# Substitutions in a nanobody against an SMI1/KNR4 family protein

The target was an SMI1/KNR4 family protein from Gammaproteobacteria.

Target sequence: MEFELSEITQADIDFLHNMSLEEVISWPIDFETNRQTFSETSDVLDMWLGGKKWRETEHHFIQFGQDGCGSLFCLWYYPELKGEPPVVFLGSEGERALVSNSAHDFVMQITSGKVFYDGSWLDPHDEDKDELNWDLLSKKAKSYLGSLCDNPSELTKSAQAKHPDISSWIESNVE

Starting nanobody, numbered sequentially along the chain: EVQLVESGGGVVQPGGSLRLSCVASRITVSRTIMAWYRQTPGNQRDWLATIFRNGKINYADSVKGRFTVSRDNAKNTVYLQMNSLRPEDTALYYCRDFKNQYWGQGTLVTVSS

All structures and binding changes were predicted by computation, and none was confirmed by measurement.

## R53Y+N58G

In the binder's CDR2, R53 lay against target C69, hydrogen-bonded to S92 and formed a salt bridge with E93. Binder N58 hydrogen-bonded to the backbone of target W48. With R53Y+N58G, the starting design was predicted to remain by far the better binder. The variant could not be placed reliably, but losing both polar anchors offered a plausible explanation.

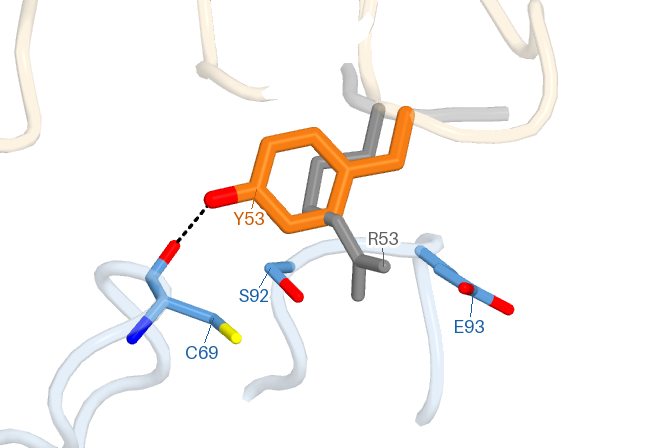
R53Y beside target C69, S92 and E93, with the old side chain gray, the new one orange and target residues blue. Each close-up shows one of several predicted models, with close polar atoms joined by dashes; the text goes by what most predictions agree on, which may be fewer bonds.

## K56R+F98L

Binder K56 sat near the like-charged target R96, while F98 in CDR3 rested on target V44, M47, G70 and L72. In the K56R+F98L variant, the predicted interaction was greatly weakened. No dependable complex emerged. Arginine presumably preserved the repulsion, and leucine may have fitted the hydrophobic patch poorly.

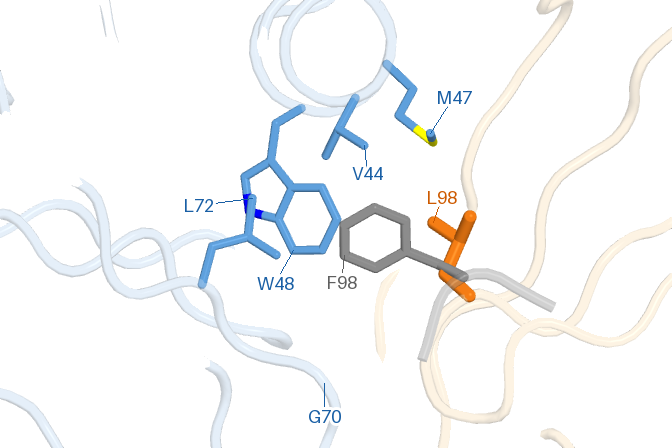
F98L with target V44, M47, G70 and L72.

## I33T+F98W

I33 in the binder's CDR1 touched target S92, and binder F98 covered the patch around target M47. The I33T+F98W variant's computed affinity decreased. Its placement was uncertain, so either threonine's polarity or tryptophan's bulk could have been responsible.

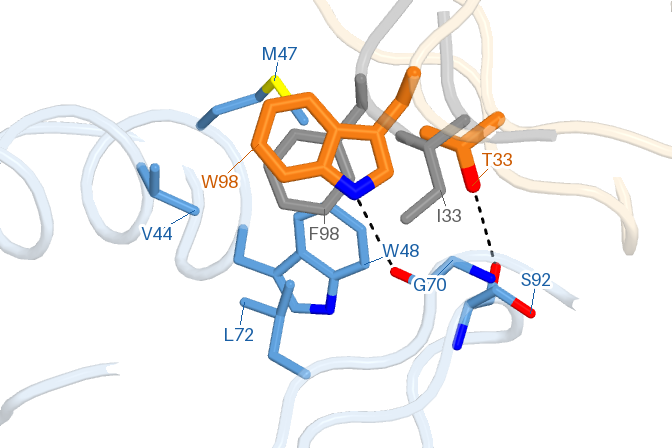
I33T+F98W with target V44, M47, W48 and S92.

## F52M+N54S

In CDR2, F52 lay against target W48, E93 and G94, and binder N54 hydrogen-bonded to the E93 backbone. The F52M+N54S form was predicted to perform far worse than the running best. Its contacts remained unresolved, though flexible methionine and shorter serine may have failed to replace the flat ring and the amide.

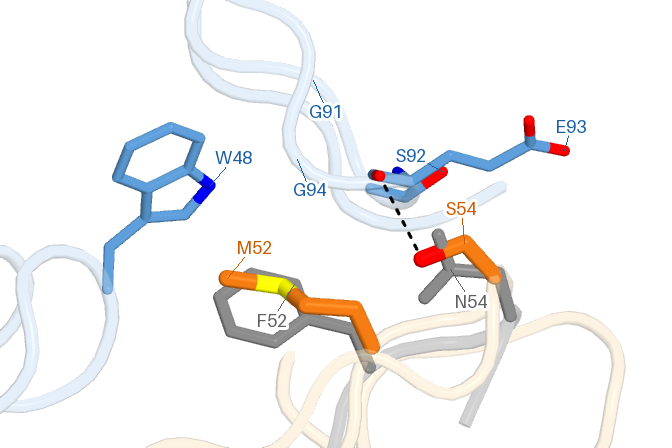
F52M+N54S with target W48, E93 and G94.

## F98L+K99N

Next to binder F98 and its hydrophobic contacts, K99 formed a salt bridge with target E32 and lay along G68 and C69. The F98L+K99N variant was predicted to lose much affinity. It had no reliable bound arrangement. Neutral asparagine could not keep the salt bridge, but the recurring leucine was also a suspect.

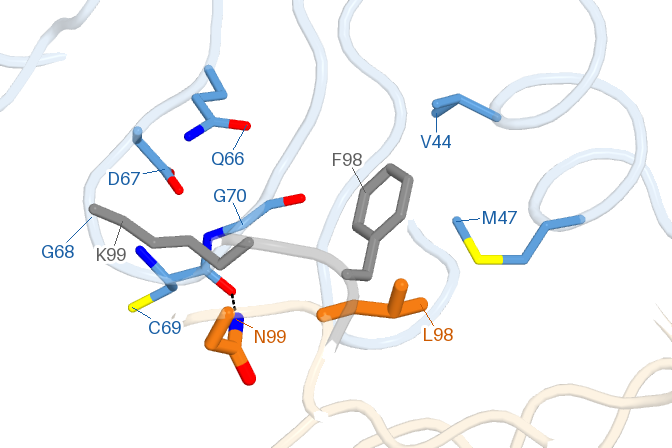
F98L+K99N with target V44, M47, G68 and C69.

## N54L+N58R

Binder N54 and N58 hydrogen-bonded to the target backbone at E93 and W48, respectively. With N54L+N58R, the nanobody was expected to bind about as before, and the starting design was kept.

L54 still bonded to target E93, through its own backbone. R58 reached the backbone of target G94 but approached the positive target R96. Binder Y37 gained a hydrogen bond to target D43, and binder D46 a salt bridge with target K52. These gains and the repulsion may have cancelled.

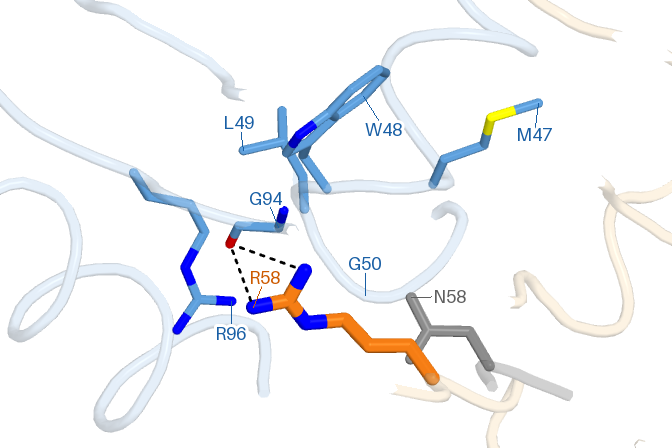
N58R with target W48, G50, G94 and R96.

## R31L+F98V

R31 in CDR1 only grazed target C69, whereas binder F98 spanned target V44, M47, G70 and L72. Once R31L+F98V was made, the running best was predicted to be outperformed, and both substitutions were carried forward.

L31 made no lasting contact, and V98 touched only target M47. Binder K56 gained a hydrogen bond to the backbone of target G94, while binder R53 lost its salt bridge and N58 its bond to target W48. The contacts did not readily explain the gain, although compact valine may have let the binder settle differently.

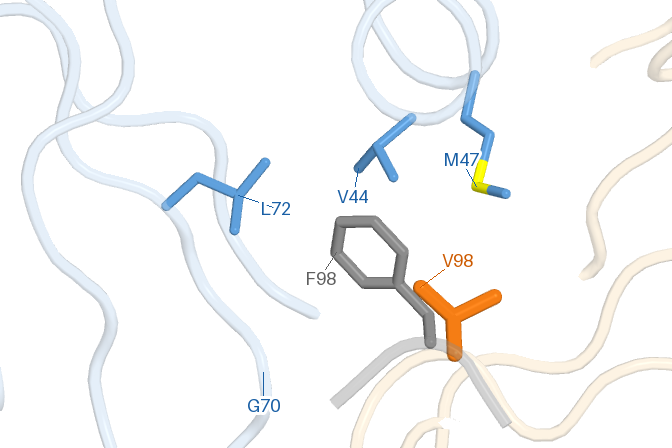
F98V with target V44, M47, G70 and L72.

## R53K+V98L

Binder R53 now touched target C69 and hydrogen-bonded to S92, while binder V98 met target M47. In the R53K+V98L variant, the modelled interaction was sharply weakened. No trustworthy geometry was obtained. Since charge was conserved, the likely causes were the loss of arginine's hydrogen-bonding geometry, leucine's shape, or both.

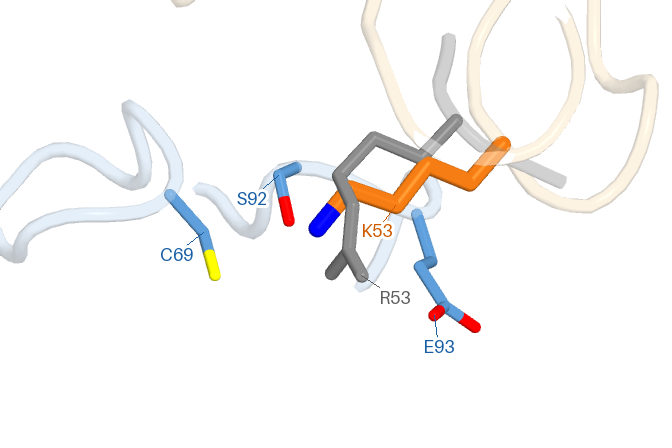
R53K with target C69, S92 and E93.

## T50N+F52K

In CDR2, T50 leaned on target M47, and F52 on target W48 and the S92 to G94 stretch. The T50N+F52K variant's predicted affinity fell steeply. The complex was poorly defined, but burying an amide and a charge beside methionine and tryptophan was probably costly.

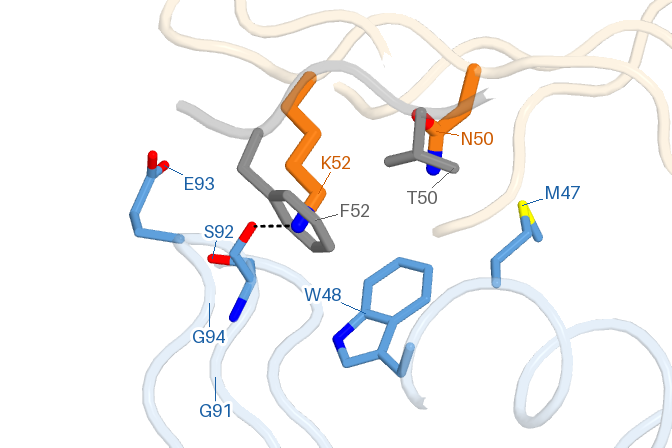
T50N+F52K with target M47, W48 and S92 to G94.

## Y59F+V98I

Y59 in CDR2 had no persistent target contact, and binder V98 touched target M47. The Y59F+V98I form was computed to perform on a par with the running best and was not adopted. F59 brushed target G50, and I98 reached target V44 as well as M47. Isoleucine shares valine's branch at the beta carbon, which may explain the tolerance.

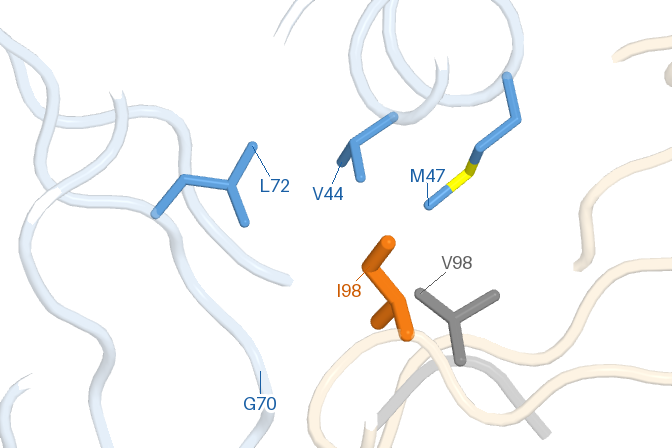
V98I with target V44, M47, G70 and L72.

## N54H+V98M

Binder N54 bonded to the backbone of target E93, and binder V98 sat against target M47. The N54H+V98M variant suffered a large predicted loss of affinity.

H54 kept the bond, M98 added target V44, and binder R53 regained its salt bridge. However, binder I33, Y37 and F52 lost contact with target W48, M47 and E93, respectively. The longer methionine or larger histidine may have disturbed the surrounding packing.

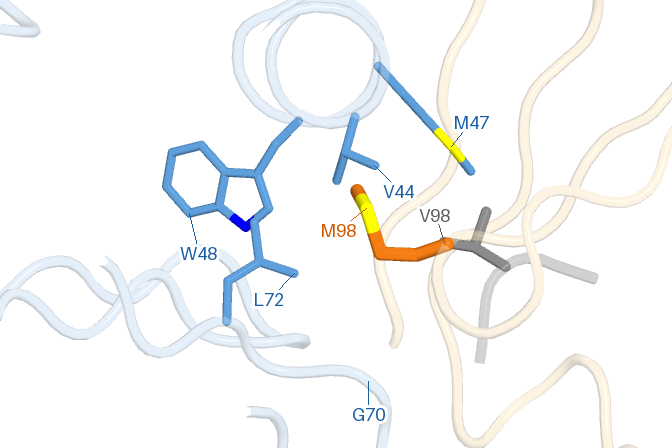
V98M with target V44, M47 and W48.

## N58R+R96K

Binder N58 bonded to the backbone of target M47, and the binder's own R96, in CDR3, formed a salt bridge with target D43. With N58R+R96K, predicted binding was about as before, so the running best stayed.

R58 bonded to the backbones of target M47 and G94, close to the like charge of target R96. K96 only skimmed target D43 and V44. Binder Y37 gained a hydrogen bond while N54 and K56 lost theirs, suggesting an even trade.

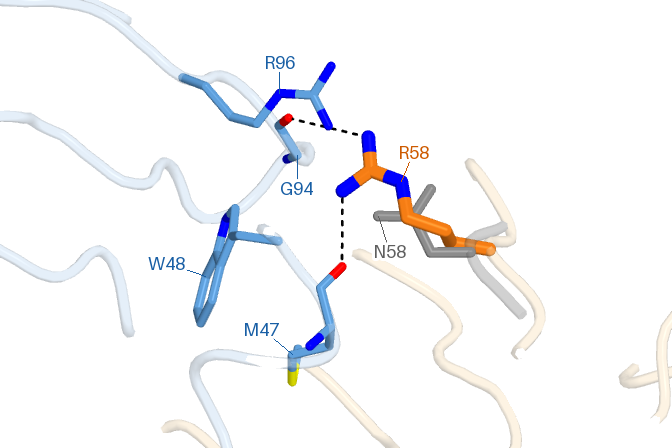
N58R with target M47, W48, G94 and R96.

## I33V+I57Q

Binder I33 touched target W48, G70 and S92, while I57 in CDR2 had no stable partner on the target. With I33V+I57Q in place, the running best was surpassed in predicted binding, and both substitutions were retained.

V33 kept target W48 and S92, and Q57 remained unengaged. Binder A35 now met target M47 and binder R53 recovered its salt bridge, though K56 lost its hydrogen bond. Trimming position 33 may have eased the fit, but a contribution from Q57 could not be excluded.

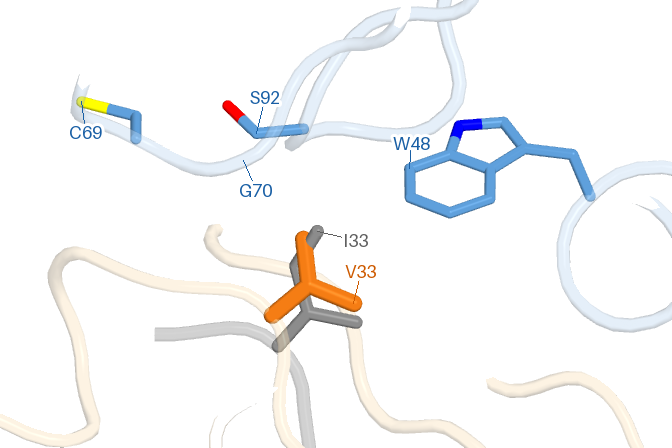
I33V with target W48, C69, G70 and S92.

## T50Y+K99R

Binder T50 touched target M47. Binder K99 paired with target E32, bonded through its backbone to Q66 and lay along G68 and G70. In the T50Y+K99R variant, the computed interaction was severely weakened. Without a credible complex, the cause stayed open: tyrosine's hydroxyl may have been buried unpaired, or arginine's broad tip may have fitted poorly.

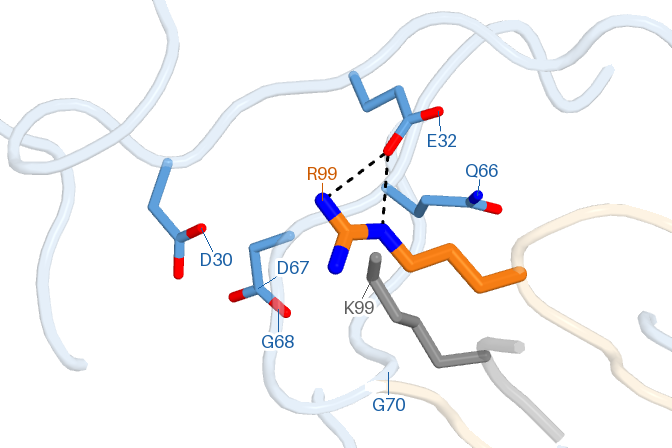
K99R with target E32, Q66, G68 and G70.

## R53I+V98L

Binder R53 engaged target C69, S92 and E93, and binder V98 now touched target V44 and M47. The R53I+V98L variant's predicted affinity dropped greatly.

I53 kept its packing against target C69 and S92 and the backbone bond, but lost the side-chain hydrogen bond and salt bridge. L98 kept valine's partners, while binder V33 lost target W48. Both the missing polar contacts and leucine's shape plausibly contributed.

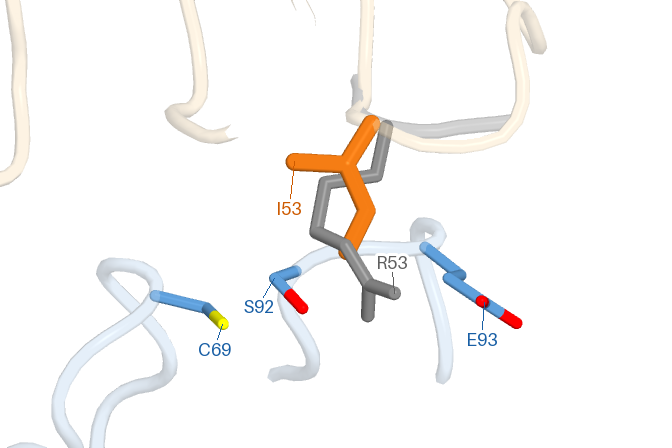
R53I with target C69, S92 and E93.

## T50S+R53Y

Binder T50 rested on target M47, and binder R53 held target S92 and E93. The T50S+R53Y form was expected to perform far worse than the running best. Its binding mode was undetermined. Serine probably offered less nonpolar contact, and tyrosine could not reproduce arginine's charged group.

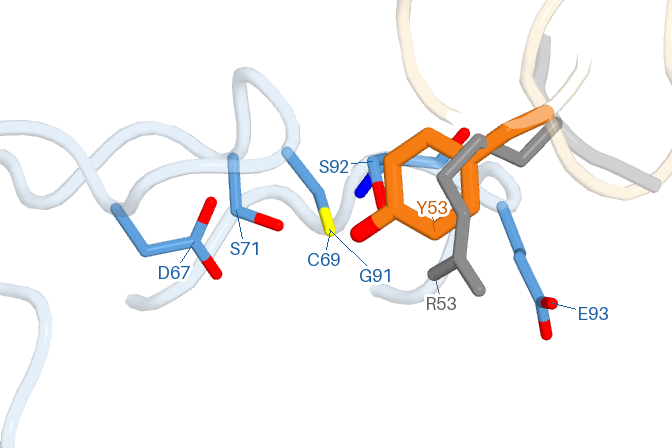
R53Y, overlaid on the earlier design's pose, with target C69, S92 and E93.

## T50F+R96Q

Binder T50 contacted only target M47, and binder R96 formed a salt bridge with target D43. The T50F+R96Q variant was predicted to gain a great deal of affinity and became the running best.

F50 lay against both target M47 and W48, while Q96 gave up the salt bridge and only brushed M47. The ring's wider hydrophobic contact seemed the likelier cause, although neither substitution was tested alone. The earlier tyrosine design had carried both a hydroxyl here and K99R.

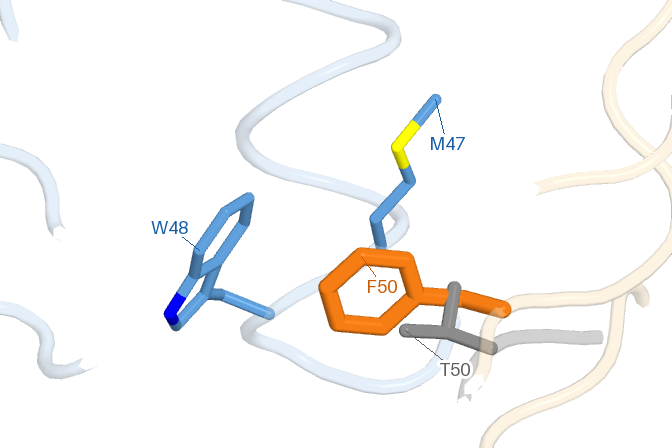
T50F with target M47 and W48.

## The final design

The best design overall carried R31L+I33V+T50F+I57Q+R96Q+F98V. Its interface was confidently modelled, and it was predicted to bind far better than the start.

Final sequence: EVQLVESGGGVVQPGGSLRLSCVASRITVSLTVMAWYRQTPGNQRDWLAFIFRNGKQNYADSVKGRFTVSRDNAKNTVYLQMNSLRPEDTALYYCQDVKNQYWGQGTLVTVSS

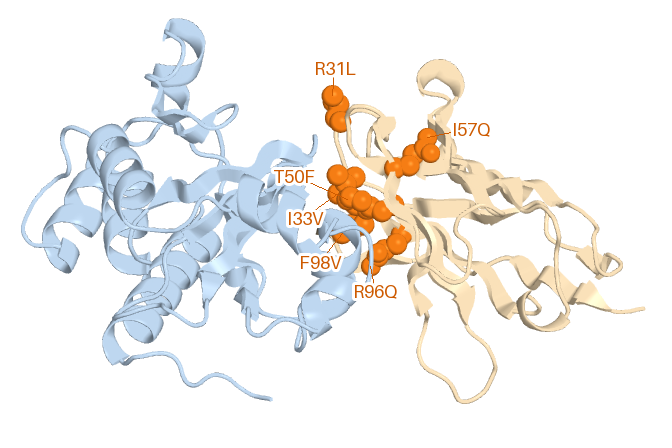
The final complex, with the target pale blue, the binder pale orange and the substituted side chains as orange spheres.

## What the predictions favored

Because substitutions came in pairs, each positional preference remained an inference. The predictions favored hydrophobic cover for the target's helical M47 and W48: phenylalanine at binder positions 50 and 52 and valine at 33, supported by A35, Y37 and W47. Binder position 98 did best with beta-branched valine or isoleucine, whereas every design with leucine, methionine or tryptophan there fell behind.

Around that core, the predictions favored keeping binder R53 against target S92 and E93, binder K99 against target E32, and hydrogen bonds from binder N54 and N58 to the target backbone. Leucine at 54 and arginine at 58 were tolerated, and the salt bridge to target D43 appeared dispensable. The changes to avoid in the binder were replacing F52, R53 or K99, even conservatively, and placing asparagine, serine or tyrosine at position 50.